Mutating an antibody against an anti-sigma factor antagonist

The target, an anti-sigma factor antagonist from Methylococcales, had this sequence: MKIQIKTINGILFLVLEENRLDCRLAIDFKDKVSELVAEGSRLIILDLSAVDFIDSSGIGCLVTSLKLLGPQGRIVIWGLKAPVESMFKLTRMDRVFKLCSSEEQALQAVLN

The starting antibody had these heavy and light variable domains: VH: EVQLQESGTELVKPGASVKISCKASGYTSTDSVSHWVKQRPEQGLEWIGYIIDYSGYTKYNEKFKVKATLTADQSSSTAYMQLNSLTSEDSAVYFCKRGFPPLPGIEYWGQGTTLTVSS VL: DIELTQSPSSLSASLGGKVTITCKASQDIHNFVGWYQHKPGKGPRLLIHYSDILGPGIPSRFRGSGSGRDYSFSISNLEGGDIATYYCLQSFNHGTFGGGTKLEIK

Here is the predicted structure of the unmutated complex.
């Protein structure tokens, strides 16, 4: 799984450099989030701007990742391409995840 | 300030089991992660595993996957490690490391539990 | 599993001197490296986290650096209290300690 990872001031910045978030990557992604949670991460800004496609497994791994973060944890997503954003709306996951149009907006949202 | 108190020194026979505790005081949040570490004088430090206390999610070093079982009791702010089928190889000092809530660079260590397995 | 090769395994240095310890990972660990001091009868003490950030209450004579697979840790102005074993720990995937470096001061 191709992913850029950095931590700045307690905020975890993840950039998924894959074209698809599907059943193959979903397990790897959830496992990486569990390791980062064990390291101390609770606030995640997830950049999905490279992702062209997401399926139910990909949506499921994001929900599982949110649960792993616990009650004080947050995932803010930005950079969704139209097909992926449509999947979030179709599954009503736009009501579960905060979706932003920029990294700056995502940073403000994760801190509030 | 958070303080971690581990169970005291244990002297046990081969084949027995032991349950080591790591209780936090000065903090009551359920949002914690607990790591366990084995220390033998000539073999350094070994990571055993972690538990995400509020979800029960566990991850183990493969070497310890059969030997160790990690649990947590949120109501008492206590993490546990059970070691089964004890042998002399299990004689070591065992440390817990916990975060409350976990933040990068903010961690607390127990004083260590000395386990001696002798016939 | 990610392997950490810590060098050297032991060091001898003078009071007021400087020592450097290195830690090489088998793969990129994205700065998820901590450096720990361990003395007999005590729990490990976090000195440096995220490659180069001082832990709470840690004096600046302790320093960390590095990226990717290659990380370094140094202690300047050595004091008698620095006699200990030092470990790197990667936390990018599970946890893996380096083999340790025993520091003696003469």
């Amino acid at each position: 799984m191709k992913i850029q990872i950095k931590t700045i001031n307690g905020i975890l910045f993840l950039v998924l450099e894959e074209n698809r978030l599907d059943c193959r990557l979903a397990i790897d992604f959830k496992d990486k989030v569990s390791e980062l949670v064990a390291e101390g991460s609770r606030l995640i800004i997830l950049d999905l701007s490279a992702v062209d496609f997401i399926d139910s497994s990909g949506i499921g791994c994001l929900v599982t990742s949110l649960k792993l973060l616990g009650p004080q944890g947050r995932i803010v997503i930005w950079g969704l391409k139209a097909p992926v954003e449509s999947m979030f709306k179709l599954t009503r996951m736009d009501r579960v995840f905060k979706l932003c149009s920029s990294e700056e907006q995502a940073l403000q949202a994760v801190l509030n | 300030e958070v303080q971690l108190q581990e169970s005291g020194t244990e002297l046990v026979k081969p084949g027995a089991s032991v349950k080591i505790s790591c209780k936090a005081s000065g903090y009551t949040s359920t949002d914690s992660v607990s790591h366990w570490v084995k220390q033998r004088p000539e073999q350094g430090l070994e990571w055993i595993g972690y538990i995400i206390d509020y979800s029960g999610y566990t991850k183990y070093n493969e070497k310890f996957k059969v030997k160790a079982t990690l649990t947590a009791d949120q109501s008492s702010s206590t993490a546990y490690m059970q070691l089964n089928s004890l042998t002399s190889e299990d004689s070591a000092v065992y440390f817990c490391k916990r975060g409350f809530p976990p933040l990068p660079g903010i961690e607390y260590w127990g004083q260590g539990t000395t386990l001696t397995v002798s016939s | 599993d990610i392997e950490l090769t810590q060098s050297p395994s032991s060091l001898s240095a003078s009071l007021g001197g400087k020592v450097t310890i290195t830690c090489k990972a088998s793969q990129d660990i994205h700065n998820f490296v901590g450096w720990y001091q361990h003395k007999p009868g005590k729990g490990p003490r976090l000195l440096i986290h995220y490659s180069d950030i001082l832990g709470p209450g840690i004096p600046s004579r302790f320093r960390g650096s590095g990226s990717g697979r290659d990380y370094s840790f140094s202690i300047s102005n050595l004091e008698g209290g620095d006699i200990a074993t030092y470990y790197c720990l990667q936390s990018f995937n599970h946890g893996t300690f380096g083999g340790g470096t025993k520091l003696e001061i003469k």

Numbering is sequential along each chain; antibody residues are marked heavy or light, and all others are the target's. The site centered on a helix running from K30 to E39. The heavy chain covered part of it, the following loop around R42, and the nearby L68 and L69. The light chain spanned the helix and a strand around I5 and T7.

All structures and outcomes here were predicted by a model, without experimental confirmation. Each design was made from and compared with the baseline, the best design up to that point.

The first design changed heavy D to S at position 31 and was predicted to improve binding. The aspartate had formed a salt bridge with target R42, whereas the serine hydrogen bonded to it through its backbone. An exposed charge pair may be worth little once water is displaced, though the contacts did not establish the reason. This became the baseline.

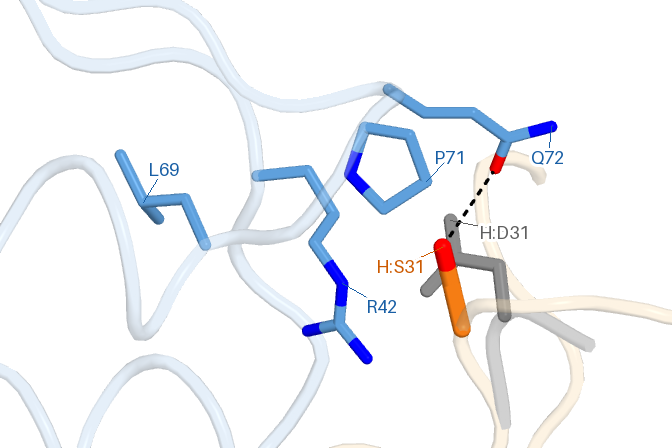
Heavy D to S at position 31 near target R42, with the old side chain gray, the new one orange and target residues blue. In every panel, a dashed line is a polar contact in that particular model; only those that persist from model to model count as bonds in the text.

Mutating heavy Y to F at position 54 was predicted to impair binding. The ring still lay against target L68, L69 and G70, but without the hydroxyl, the hydrogen bonds to the L68 and L69 backbone disappeared. Those helix-end carbonyls probably favored a donor. Tyrosine stayed.

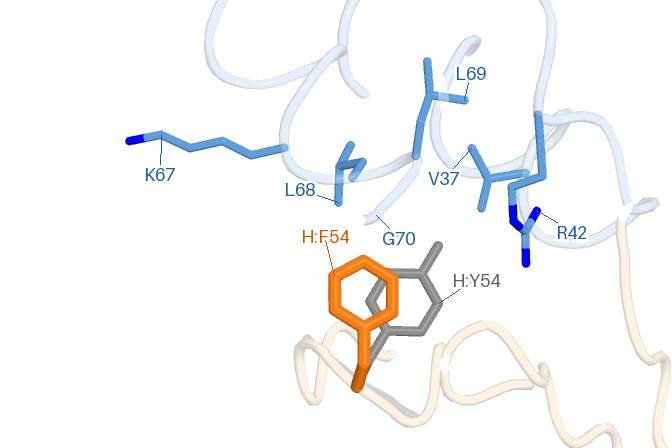
Heavy Y to F at position 54 beside target L68, L69 and G70.

Heavy S to D at position 31, together with light N to E at position 31, was predicted to be strongly deleterious. The model could not place the antibody reliably. Since the starting design had carried that aspartate, suspicion fell on the glutamate, although the asparagine it replaced had made no consistent contact. Neither was kept.

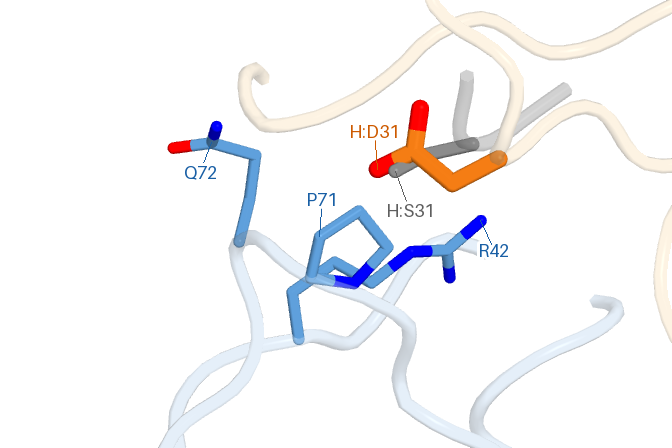
Heavy S to D at position 31 near target R42, P71 and Q72.

With heavy I changed to E at position 52, the antibody was much less likely to bind, by the model. Isoleucine had rested against target V37, and the variant had no dependable binding arrangement. Burying a carboxylate against a hydrophobic side chain was probably too costly, and isoleucine remained.

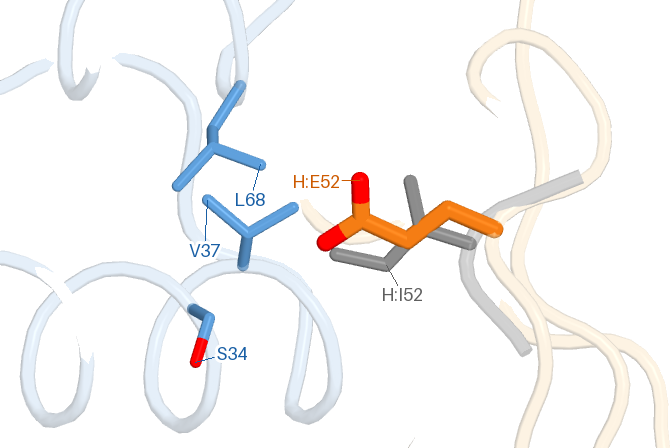
Heavy I to E at position 52, overlaid on the earlier pose near target S34, V37 and L68.

Light H to S at position 94 was predicted to be neutral. Both residues hydrogen bonded to target E35 through their backbone, which would explain why the side chain mattered little. The baseline kept histidine.

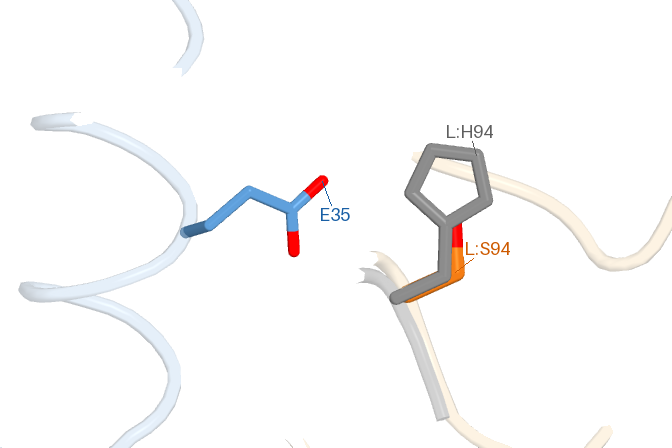
Light H to S at position 94 beside target E35.

Two heavy mutations, Y to W at position 54 and P to Q at position 101, were together predicted to be beneficial. Tryptophan kept the contacts with target L68, L69 and G70, extended to V37 and R42, and hydrogen bonded to the K67 and L68 backbone. Glutamine only grazed R42, where proline had packed. Heavy P102 now leaned on R42 and Q72, and heavy L103 gained a backbone hydrogen bond with G40, while heavy S31 lost its bond to R42.

A larger ring that still carried a donor plausibly suited the site, but neither mutation was tested alone. Both entered the baseline.

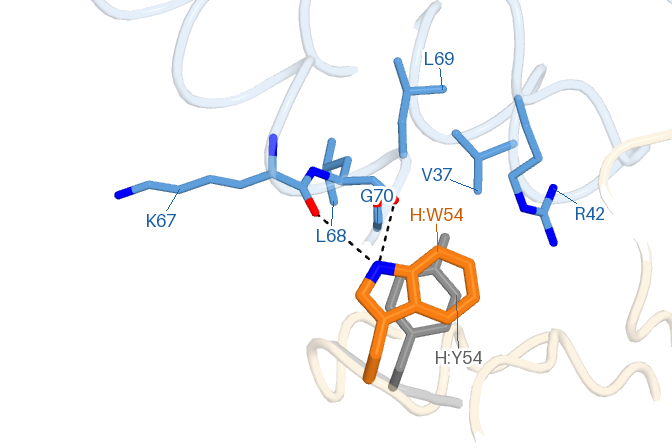
Heavy Y to W at position 54 among target V37, R42 and K67 to G70.

Changing heavy P to S at position 102 left predicted binding about the same. Serine gave up the packing against target R42 and Q72, and heavy L103 lost its bond to G40, among other losses. In possible compensation, heavy Q101 bonded to the L69 backbone and heavy P104 met R42. Proline was retained.

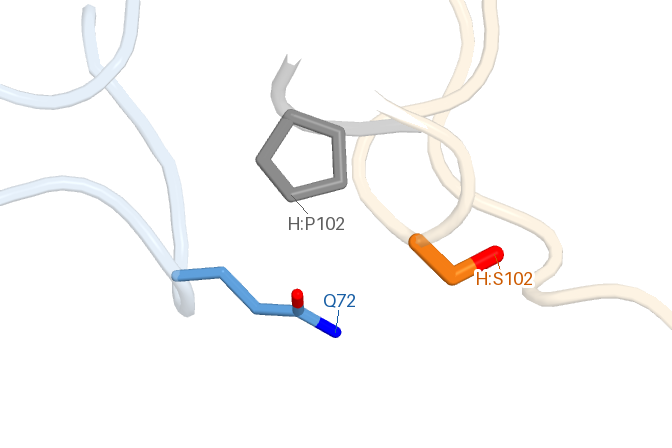
Heavy P to S at position 102 near target Q72, with the old antibody overlaid on the new pose.

Heavy G to R at position 99 was predicted to impair binding. Glycine had made no steady contact, while arginine lay against target E39 and bonded to its backbone. However, heavy P102 left Q72 and heavy L103 lost its bond to G40, suggesting that the bulk disturbed the loop. Glycine stayed.

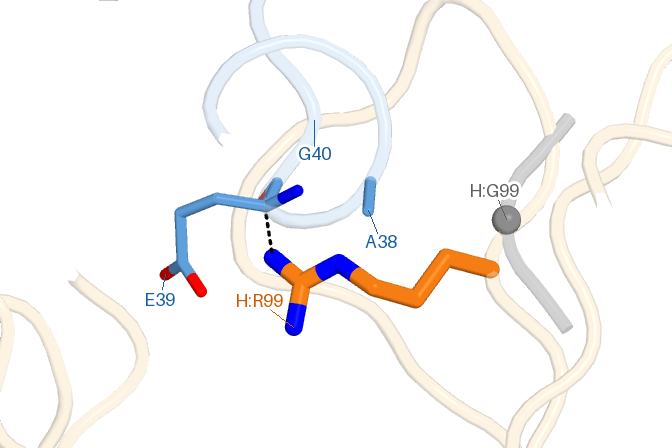
Heavy G to R at position 99 beside target A38, E39 and G40.

A design combining heavy Y to Q at position 57 with light F to I at position 92 was less likely to bind, by the model. Glutamine traded the tyrosine's packing against target S34 and L68 for a hydrogen bond to S34. Isoleucine lost the phenylalanine's packing and backbone bond at K32. Heavy H35 and heavy Y50 also loosened their hold on the helix, which new backbone bonds from heavy residues 100 to 102 to R42 apparently could not offset. Both mutations were dropped.

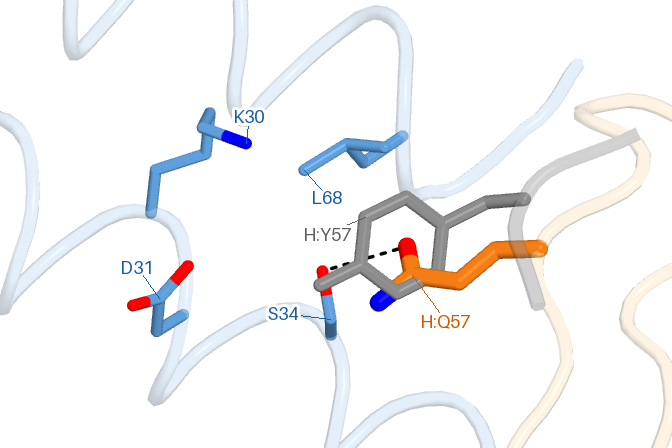
Heavy Y to Q at position 57 near target K30, D31, S34 and L68.

Heavy V to M at position 33, paired with heavy G to N at position 99, was predicted to impair binding severely. Methionine reached beyond the valine's partner, target A38, to V37 and R42, while asparagine brushed G40 and R42. Heavy P102 and heavy L103 gained contacts, but heavy Y50 came away from E35. Crowding was possible, though the contacts did not explain so large a drop. The baseline stood.

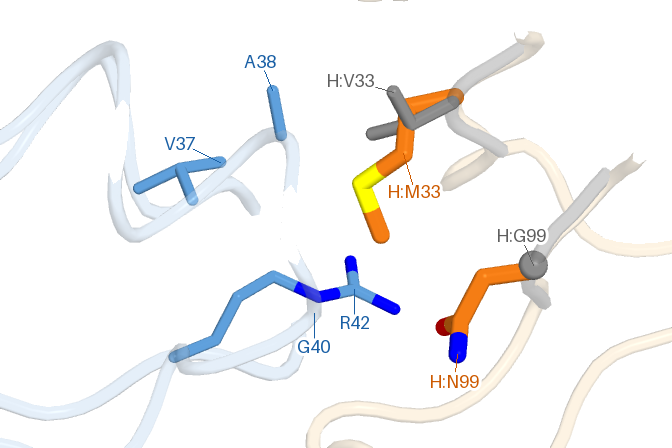
Heavy V to M at position 33 and G to N at position 99 near target V37, A38, G40 and R42.

In the light chain, F to D at position 32 with S to Q at position 91 was predicted to be strongly deleterious. Phenylalanine had covered target I5, L36 and E39, and serine had hydrogen bonded to E39. No reliable complex emerged. An acid facing hydrophobic residues and a glutamate seemed a poor match, but the bulkier glutamine could also have contributed. Neither was adopted.

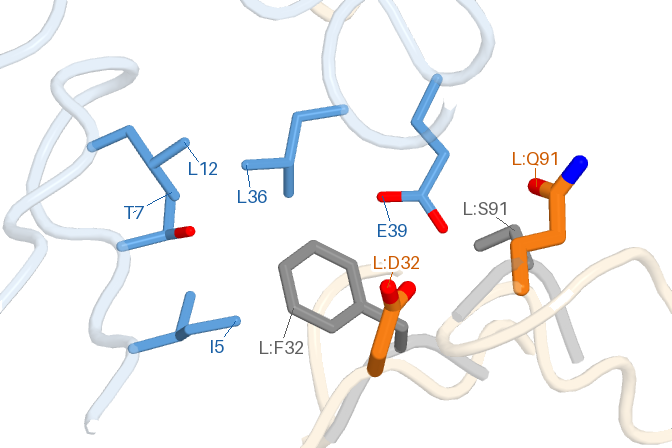
Light F to D at position 32 and S to Q at position 91 near target I5, L36 and E39.

On its own, light F to L at position 92 was predicted to be deleterious. The backbone bond to target K32 survived, but the side-chain packing did not. A flat ring may have covered the lysine's hydrocarbon stem better than either leucine or the earlier isoleucine. Phenylalanine remained.

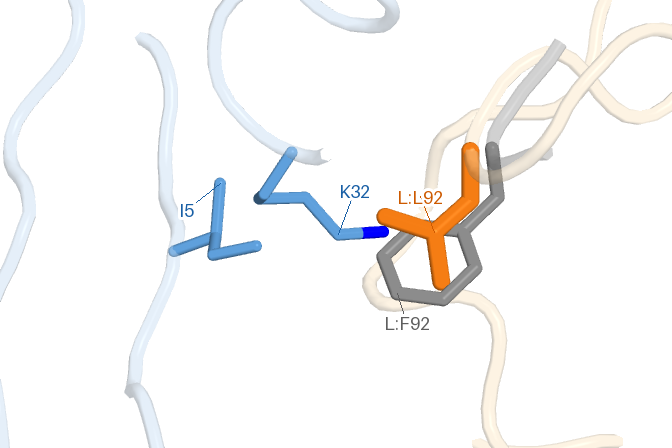
Light F to L at position 92 near target I5 and K32.

Mutating heavy V to Q at position 33 made binding far less likely, by the model. Valine had sat against target A38, and with glutamine the placement became uncertain. As in the methionine design, a longer side chain may not have fitted this close contact. Valine was kept.

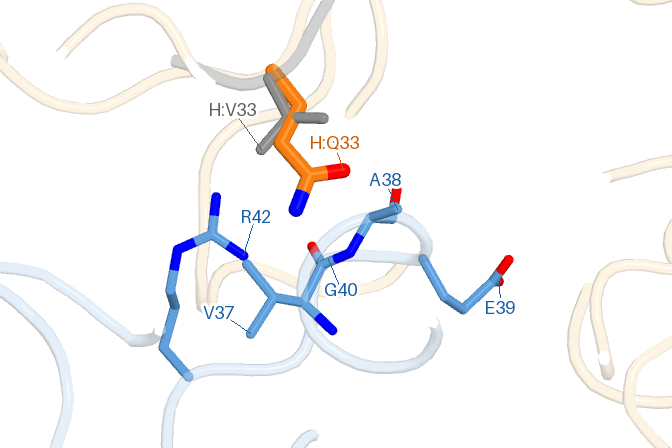
Heavy V to Q at position 33, overlaid on the earlier pose near target V37, A38 and R42.

Light Y to D at position 50 was predicted to impair binding. Tyrosine had lain along target K6 and T7 and bonded to the T7 backbone. Aspartate lost those contacts and brought a negative charge close to E39, probably adding repulsion. It was discarded.

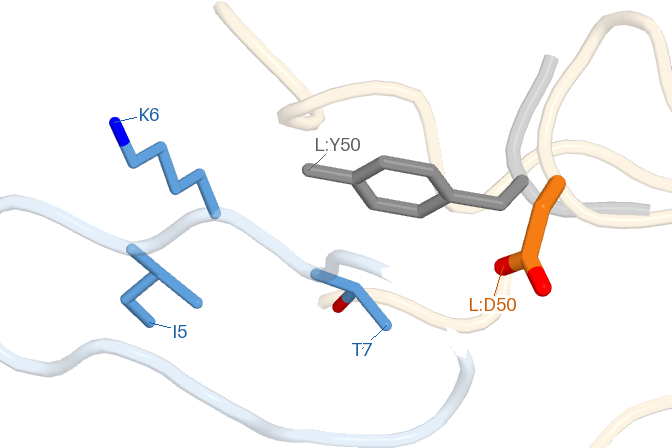
Light Y to D at position 50 beside target I5, K6 and T7.

The heavy pair W to H at position 54 and Y to S at position 57 was predicted to impair binding greatly. The original rings had both touched target L68 and together covered S34, V37 and L69. With both residues smaller, the model found no trustworthy arrangement, perhaps because too much packing surface had gone. The baseline was unchanged.

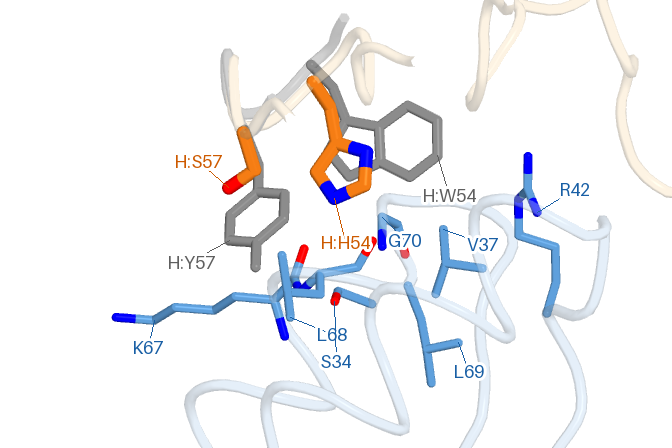
Heavy W to H at position 54 and Y to S at position 57, overlaid on the earlier pose near target S34, V37 and L68.

Light H to Q at position 30 was predicted to improve binding. Histidine had only skimmed target I3 and I5, whereas glutamine hydrogen bonded to the backbone of both and rested against Q4. Its amide, both donor and acceptor, probably suited the exposed strand edge. Heavy W54 lost its bond to K67 and light F32 its contact with E39, yet this design became the baseline.

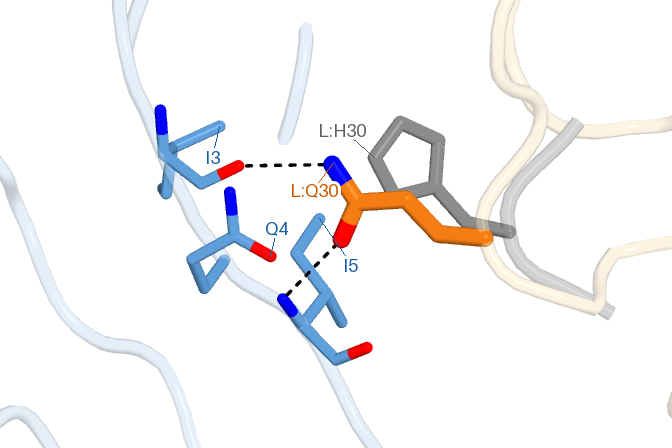
Light H to Q at position 30 along target I3, Q4 and I5.

Light G to Q at position 95 was predicted to be neutral. Glycine had no lasting contact, and glutamine merely brushed target E39, apparently adding little. Glycine stayed.

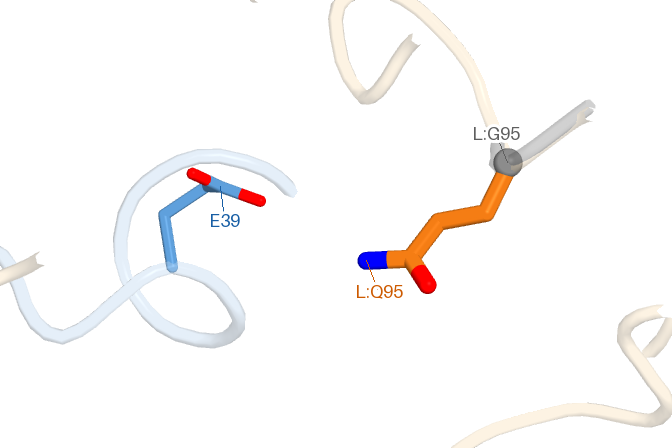
Light G to Q at position 95 near target E39.

Predicted binding also changed little with light N to S at position 93. Asparagine had made glancing contact with target K32 and E35, and serine with E35 alone, so little seemed at stake. The mutation was not carried forward.

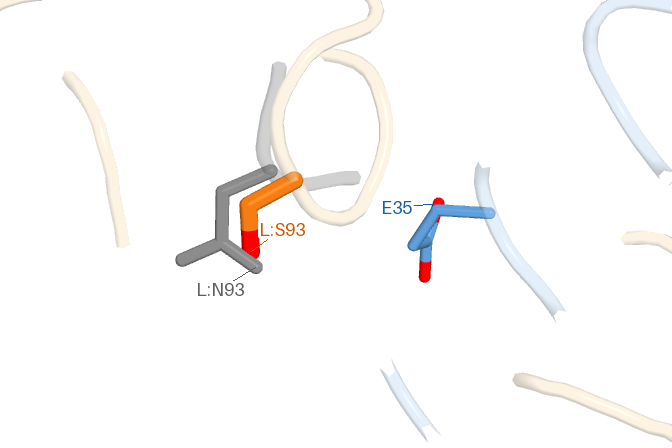
Light N to S at position 93 near target E35.

The best design overall carried heavy S31, W54 and Q101 with light Q30. It had a confidently modelled interface and was predicted to bind far better than the start.

Its sequences were: VH: EVQLQESGTELVKPGASVKISCKASGYTSTSSVSHWVKQRPEQGLEWIGYIIDWSGYTKYNEKFKVKATLTADQSSSTAYMQLNSLTSEDSAVYFCKRGFQPLPGIEYWGQGTTLTVSS VL: DIELTQSPSSLSASLGGKVTITCKASQDIQNFVGWYQHKPGKGPRLLIHYSDILGPGIPSRFRGSGSGRDYSFSISNLEGGDIATYYCLQSFNHGTFGGGTKLEIK

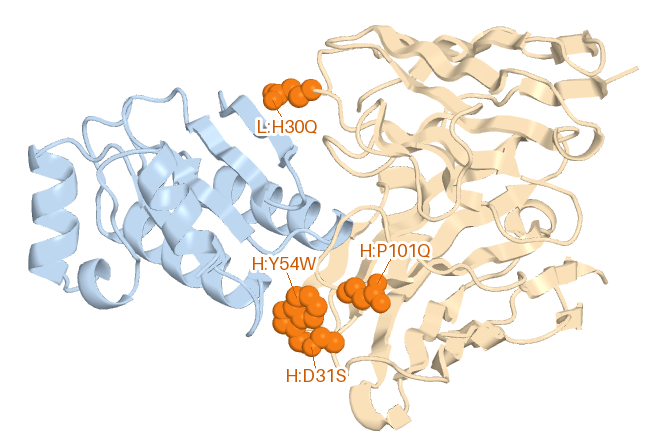
The final complex, with the target pale blue, the antibody pale orange and the mutated side chains as orange spheres.

Against this target, the predictions favored compact hydrophobic residues at heavy 33 and 52, facing target A38 and V37, and large aromatics at heavy 54 and 57 around L68, with a hydrogen bond donor at 54. Heavy H35 and Y50, never mutated, gripped the central helix. Serine was preferred to aspartate at heavy 31, and glycine to larger residues at heavy 99.

In the light chain, they favored glutamine at 30 for the strand backbone, tyrosine at 50 against T7 and phenylalanine at 92 near K32. Light F32 over I5 and L36 and light S91 at E39 also appeared worth preserving, though they were changed only together. Light 93 to 95 and heavy 102 tolerated the substitutions tried. The predictions argued against acids near hydrophobic patches or target E39, longer side chains at heavy 33, and giving up aromatic packing.